# Mutating a minibinder against an Alteromonas YqcC family protein

The target was a YqcC family protein from Alteromonas.

Target sequence: MDQAMQLLNTLEQQLRHAGLWSQHAPVQGVDSHVPFAADIMPFQQWLQFVLLPRLRELCEQDKPLPSMAVAPAAEMYLPDETAIIDTLTQLDRLAAGTEHD

Starting binder: MSKRKRNFLGFTKKEQKKLVEMVLEKAKTKPAKEILKEVEKLFSKQIKKVKKQFGPITKDDFLDLMLFIGLILKMIKDFKKAN

The two are predicted to dock like this:
């Protein structure tokens, strides 16, 4: 719980410092001219508006994080954001750790 | 009587298994970046189908989409590491 929330707060700080934090959610997600992921939502906006709120909600409810592999996606879509990728790797490992305990 | 659910972009479990099998077969000869482009095309078609059948894409749909892409990429990485 505390470790997961700390990682989520770190991720937000990293997105803000990298200039990837948006003030407004995307108005329309599906009618652009770019590949489907960028058509729907840039990866950093998916982190901000979809992933972070969902994971924070789970942490606040004392629920386990879902099994996830977000870091591989970050390596593909944000290859230059090493700090963000590292934080997401730690989140992925934390979400998987329930099977080791 | 079977009930089709919106979850996971409307992919049934059978369709998800078929997609995984296709990805692993392609991973034998193709780099992950190329396989991802093919997967993105399939998801674009499925997104259009979901919008037509169920209405606008929800936050849960976006969550399912990216988590599935992440799992596919991890699966390709693990497959190539083992082979």
């Amino acid at each position: 719980m505390d470790q997961a929330m700390q990682l989520l707060n770190t991720l937000e700080q990293q997105l803000r410092h990298a200039g990837l934090w948006s003030q407004h959610a995307p108005v329309q997600g599906v009618d652009s001219h770019v590949p489907f992921a960028a058509d729907i939502m840039p990866f950093q906006q998916w982190l901000q508006f979809v992933l972070l709120p969902r994971l924070r909600e789970l942490c606040e409810q004392d629920k386990p994080l879902p099994s996830m592999a977000v870091a591989p996606a970050a390596e593909m879509y944000l290859p230059d954001e090493t700090a963000i990728i590292d934080t997401l790797t730690q989140l992925d490992r934390l979400a998987a750790g329930t099977e080791h305990d | 009587m079977s009930k089709r659910k919106r979850n996971f972009l409307g992919f049934t479990k059978k369709e998800q298994k078929k997609l995984v099998e296709m990805v692993l077969e392609k991973a034998k000869t193709k780099p992950a970046k190329e396989i991802l482009k093919e997967v993105e095309k399939l998801f674009s078609k499925q997104i259009k189908k979901v919008k037509k059948q169920f209405g606008p894409i929800t936050k849960d749909d976006f969550l399912d989409l990216m988590l599935f892409i992440g799992l596919i990429l991890k699966m390709i990485k693990d497959f190539k590491k083992a082979n």

All structures and outcomes described here were computed by a model, and none was measured in an experiment.

## Design 1: I69->L + L73->F

In the binder's third helix, I69 rested on target F36, and L73 lay against target P72, A73 and M76. With both mutated, the design was predicted to bind worse, leaving the start as the running best. The model found no reliable placement for the binder, so neither mutation could be singled out.

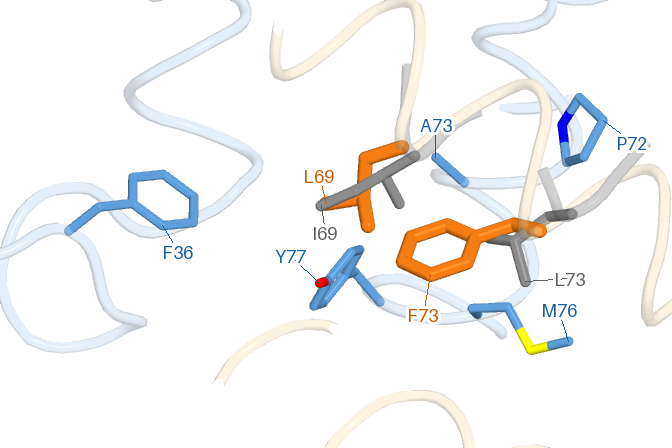
I69->L + L73->F near target F36, P72, A73 and M76, with old side chains in gray, new ones in orange and target residues in blue. Each close-up shows one of several predicted models, with close polar atoms joined by dashes; the text follows the consensus of the predictions, so the two can differ.

## Design 2: L67->M

Binder L67, in helix 3, only grazed target W46, M68 and V70. Methionine left predicted binding about the same and was not kept. It settled against target M68 and V70, while binder L71 and K74 reached target A69 and P72, respectively. These extra contacts brought no clear benefit.

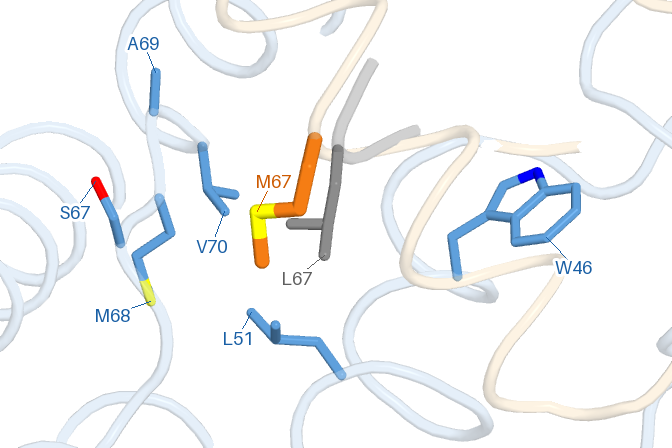
L67->M beside target W46, M68 and V70.

## Design 3: M66->I + I69->L

On helix 3, binder M66 sat among the aromatic rings of target F43, W46 and Y77, and binder I69 touched target F36. The pair was predicted to bind worse and was dropped. No dependable bound structure emerged. Isoleucine, branched close to the backbone, may fit between rings less easily than flexible methionine, but I69->L could also have been responsible.

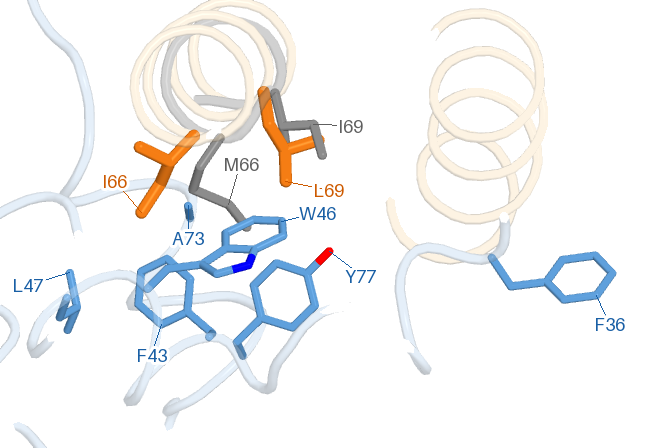
M66->I + I69->L among target F36, F43, W46 and Y77.

## Design 4: F62->Q

Binder F62, in helix 3, leaned on target V50 and hydrogen-bonded through its backbone to target W46. The glutamine version was predicted to bind better and became the running best. The backbone bond survived and the V50 contact disappeared, which does not explain the gain. Perhaps a slimmer, polar side chain suited the site better than a rigid ring.

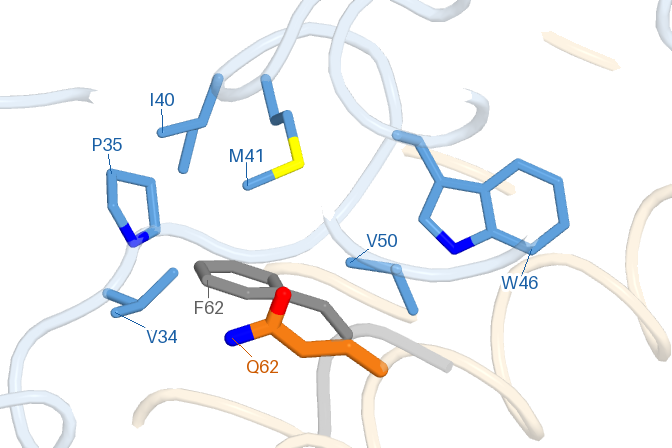
F62->Q with target I40, M41, W46 and V50.

## Design 5: K48->R + L65->V + L67->M

Binder K48, in helix 2, had no lasting contact with the target. In helix 3, L65 brushed target F36, and L67 brushed target W46, M68 and V70. Together the mutations gave a design predicted to bind better, and all three were carried forward.

Binder R48 formed a salt bridge with target D39, which binder I47 now touched too. V65 met target I40, and M67 lay against target M68 and V70. Since L67->M alone had made little difference, the changes around target D39 and I40 were the likelier cause, though neither was isolated.

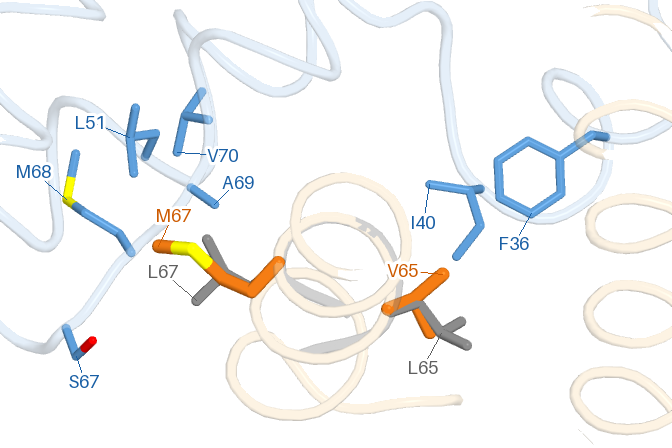
L65->V + L67->M near target F36, I40, M68 and V70.

## Design 6: L36->F

From helix 2, binder L36 contacted both M76 and Y77 on the target. With phenylalanine, the binder was predicted to bind worse, so leucine stayed. The ring kept Y77 but lost M76, although binder F43 gained a contact with target F36. Leucine's forked tip probably spanned the two neighbours better than a flat ring.

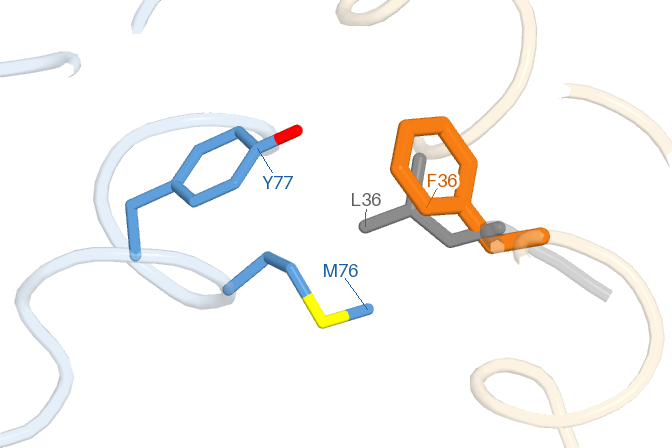
L36->F next to target M76 and Y77.

## Design 7: I47->L + L63->M

Binder I47, in helix 2, lay on target D39 and I40, while L63, in helix 3, lay on target W46, V50 and R54. This design was predicted to bind better and took over as the running best. Both positions kept their partners, with L47 adding target A38 and M63 adding target L51. Reshaping these hydrophobic side chains may have improved the fit at either site or both.

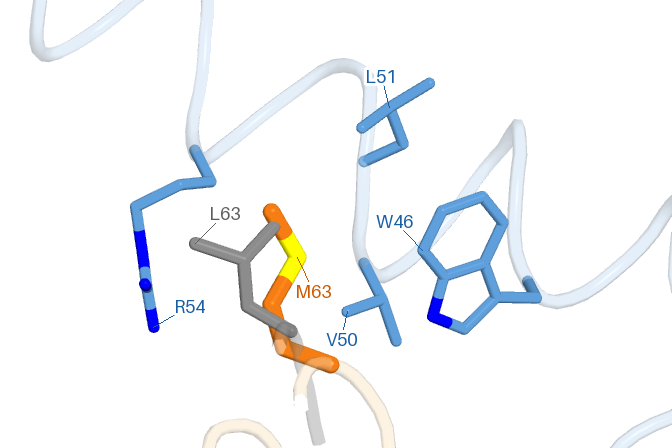
L63->M with target W46, V50, L51 and R54.

## Design 8: I69->L

Binder I69 now made only light contact with target I40 and Y77. Changed to leucine on its own, it gave a design predicted to bind worse, which was set aside. L69 pressed on target Y77 and binder Q62 reached target V50, but binder M63 lost target W46. Moving the side chain's branch point may have disturbed packing along helix 3.

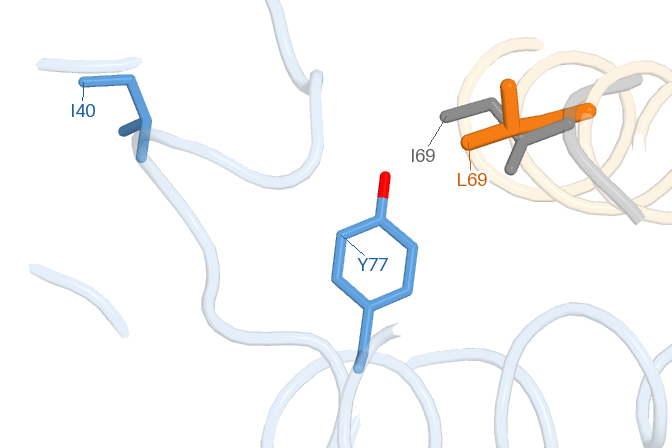
I69->L beside target I40 and Y77.

## Design 9: L36->M + D60->K

Binder L36 rested on target M76 and Y77, and binder D60, in helix 3, made a salt bridge with target R54. The double mutant was predicted to bind far worse and was discarded. M36 barely reached its partners and K60 held no stable contact. Binder L47 also lost target D39, though I69 gained target Y77. Swapping an acid for a positive charge near an arginine was a plausible cause, but looser packing at binder position 36 may have contributed.

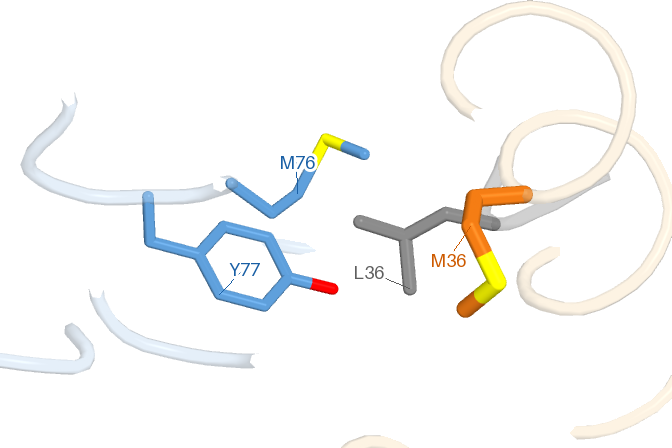
L36->M near target M76 and Y77.

## Design 10: E40->D

Binder E40, in helix 2, lay against target I40 and Y77 and hydrogen-bonded to the tyrosine. Shortened to aspartate, it left the binder predicted to bind far worse, so glutamate remained.

D40 merely skimmed target A37. Binder I69 picked up target F36, but binder L47, R48 and Q62 all lost interactions with target D39. With the charge unchanged, reach was the likely issue: one missing methylene apparently cost the hydrogen bond and unsettled the neighbouring contacts.

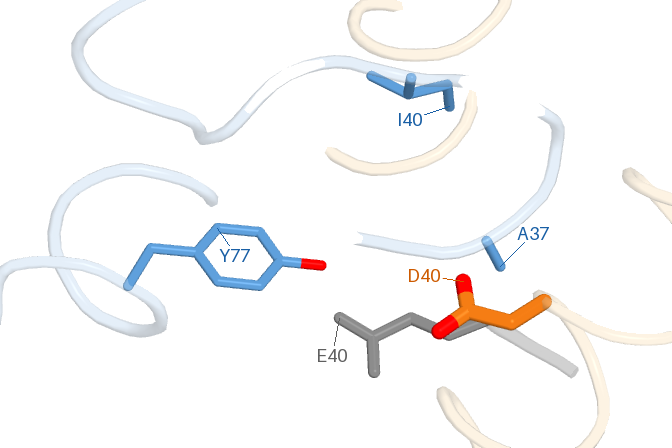
E40->D with target A37, I40 and Y77.

## Design 11: F43->W

The binder's F43, in helix 2, touched target I40 only lightly. The tryptophan design was predicted to bind far worse and went no further. W43 found no steady partner. Binder E40 traded its packing on target I40 and Y77 for target F36, and binder L47 lost target D39. The larger ring may have pushed its neighbours out of position.

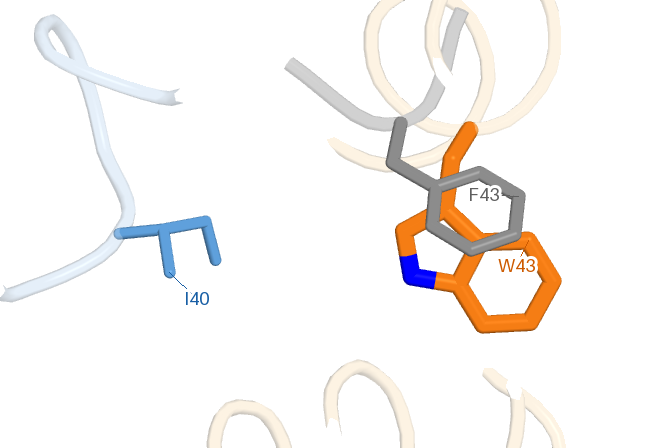
Binder F43->W beside target I40.

## Design 12: F43->Y + L47->F

Along helix 2, binder F43 grazed target I40, and binder L47 covered target A38, D39 and I40. This combination was predicted to bind far worse, and the running best stood. Y43 still only grazed I40, F47 lost A38, and binder E40 stopped packing against target Y77. The salt bridge to target D39 passed from binder R48 to K51. Added bulk at either position may have fitted poorly against this target loop.

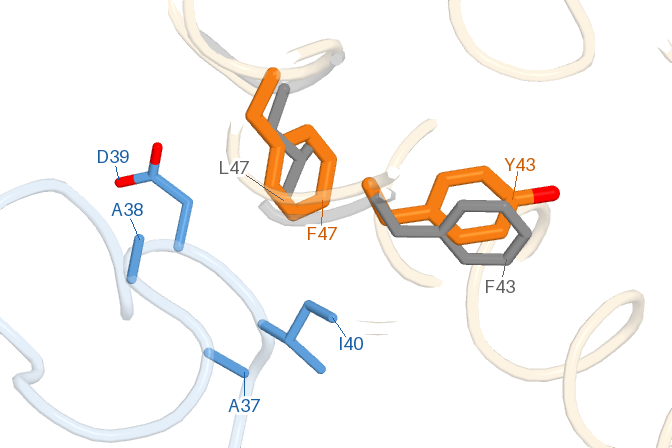
F43->Y + L47->F facing target A37, A38, D39 and I40.

## Design 13: K51->E + L71->F

Binder K51, in helix 2, barely reached target A38, and L71, in helix 3, barely reached target A69. The new design was predicted to bind better, making it the running best.

F71 spread across target S67, M68 and A69, E51 settled on target A38, and binder S44 hydrogen-bonded to target D39. In exchange, the binder lost the R48 salt bridge, L47's contact with target I40 and M63's with target W46. The broad ring may have covered underused loop surface, though its effect could not be separated from that of K51->E.

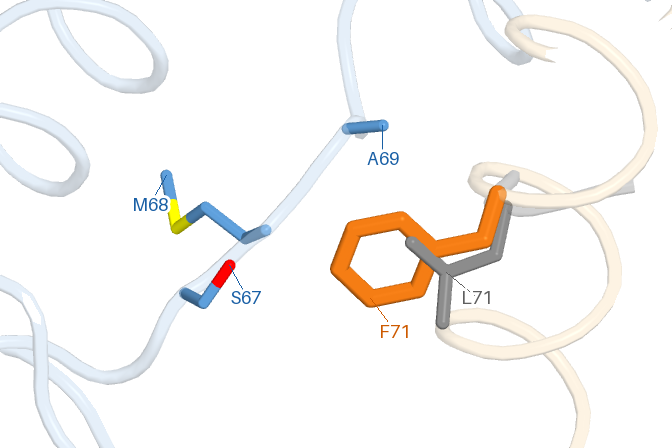
L71->F alongside target S67, M68 and A69.

## Design 14: I57->F

I57, in a binder loop, nestled against target F36 and A38 and shared a backbone-to-backbone hydrogen bond with F36. With phenylalanine there, the design was predicted to bind far worse and was rejected. The binder shifted, and F57 met target V30 instead. Binder V65 gained target F36, but E40 lost its packing on target I40 and Y77, and L47 lost target A38. The ring probably could not fit where the two backbones paired.

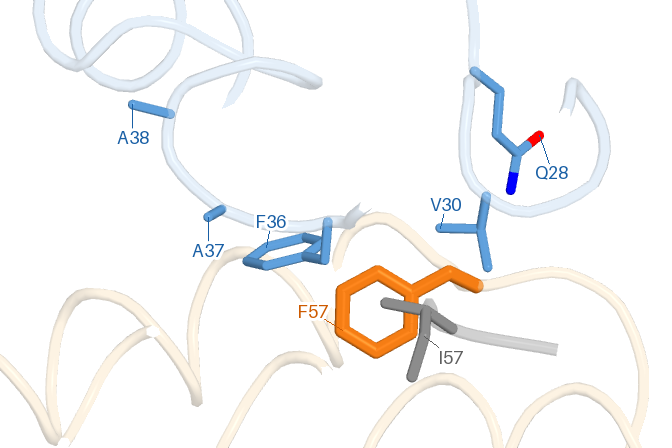
I57->F near target V30, F36 and A38.

## Design 15: S44->F + F71->V

Binder S44, in helix 2, hydrogen-bonded to target D39, while binder F71 covered target S67, M68 and A69. Mutating both produced a design predicted to bind far worse, and neither change was kept.

F44 touched target A38 without the hydrogen bond, and V71 only brushed target A69. Binder M67 gained target W46, but E40 lost packing on target Y77, and L47 lost target A38 and D39. Crowding at one site, lost coverage at the other, or both could account for the result.

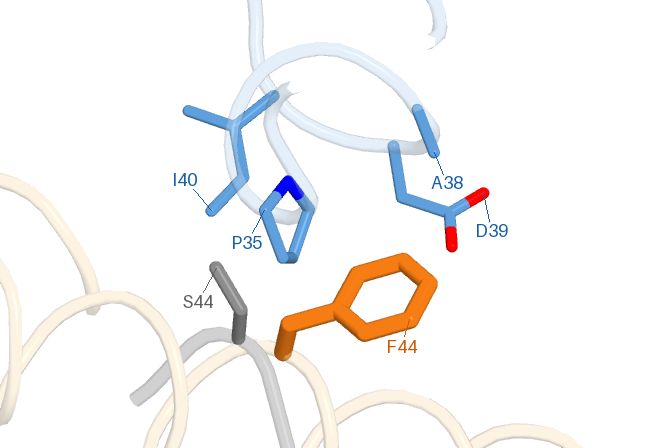
S44->F with target P35, A38, D39 and I40.

## Design 16: I69->L

In the running best, binder I69 now sat against target I40. The leucine variant was again predicted to bind worse, so isoleucine was retained. L69 contacted target F36 and Y77 as the binder shifted. Binder Q62 gained target V50, but S44 lost its bond to target D39, and L47 and E51 lost target A38. As in design 8, a small change of shape seemed to spread well beyond its own site.

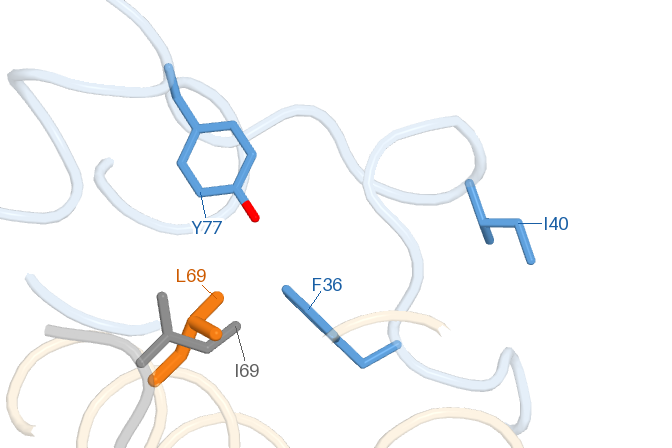
I69->L among target F36, I40 and Y77.

## Design 17: L36->A

Binder L36 still bridged target M76 and Y77. Trimmed to alanine, it gave a design predicted to bind worse, and the running best was unchanged. A36 only skimmed M76. Binder M67 and I69 gained target W46 and Y77, respectively, while E40 lost target I40 and K59 lost target V50. Alanine was probably too short, and since phenylalanine and methionine had also lost contact here, shape seemed to matter as well as size.

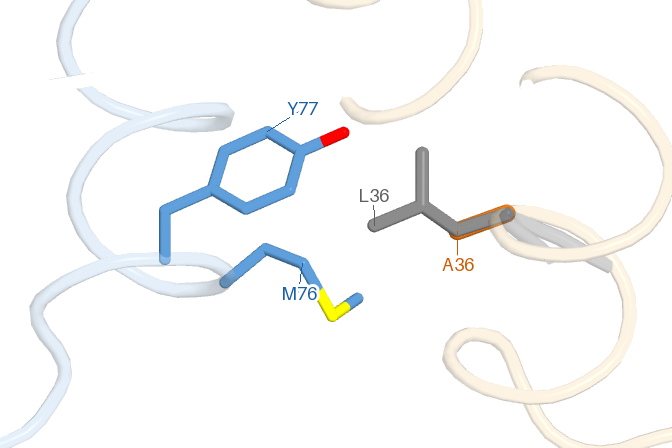
L36->A beside target M76 and Y77.

## The final design

The best design overall was design 13, predicted to bind far better than the start, with a confidently modelled interface. It carried I47->L + K48->R + K51->E + F62->Q + L63->M + L65->V + L67->M + L71->F.

Final binder: MSKRKRNFLGFTKKEQKKLVEMVLEKAKTKPAKEILKEVEKLFSKQLRKVEKQFGPITKDDQMDVMMFIGFILKMIKDFKKAN

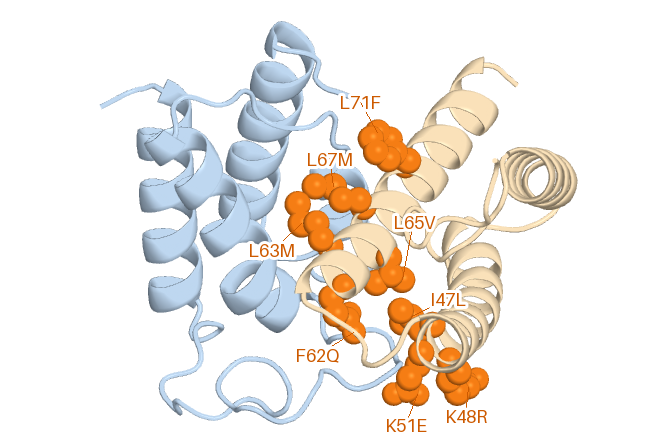
The final complex, with the target in pale blue, the binder in pale orange and side chains that differ from the start as orange spheres.

## What this target wants from a binder

The predictions favored a largely hydrophobic face on binder helix 3. Methionines at 63, 66 and 67 lay against the target around V50, W46 and V70, respectively, and L73 covered target P72, A73 and M76. The best design also placed an aromatic ring at 71 over target S67 to A69, and the β-branched V65 and I69 on target I40.

They also favored well-placed polar groups. Glutamine at binder position 62 was the only mutation shown to help on its own, and in the final model it hydrogen-bonded to the backbone of target A37 and D39. Binder E40 had the length to bond with target Y77, and S44 bonded with target D39. Binder D60 and K77 formed salt bridges with target R54 and E75, although K77 was never varied.

Outside helix 3, the preferred hydrophobic residues were medium-sized and aliphatic: binder L36 across target M76 and Y77, and binder L47 and I57 along the target loop from F36 to D39.

The predictions argued against extra bulk near that loop, directly at binder positions 43 and 57 and, in paired mutations only, at 44 and 47. They also disfavored shortening binder E40, replacing L36 and putting leucine at 69. Reversing the charge at binder position 60 and shrinking 71 looked risky too, though neither was tried alone.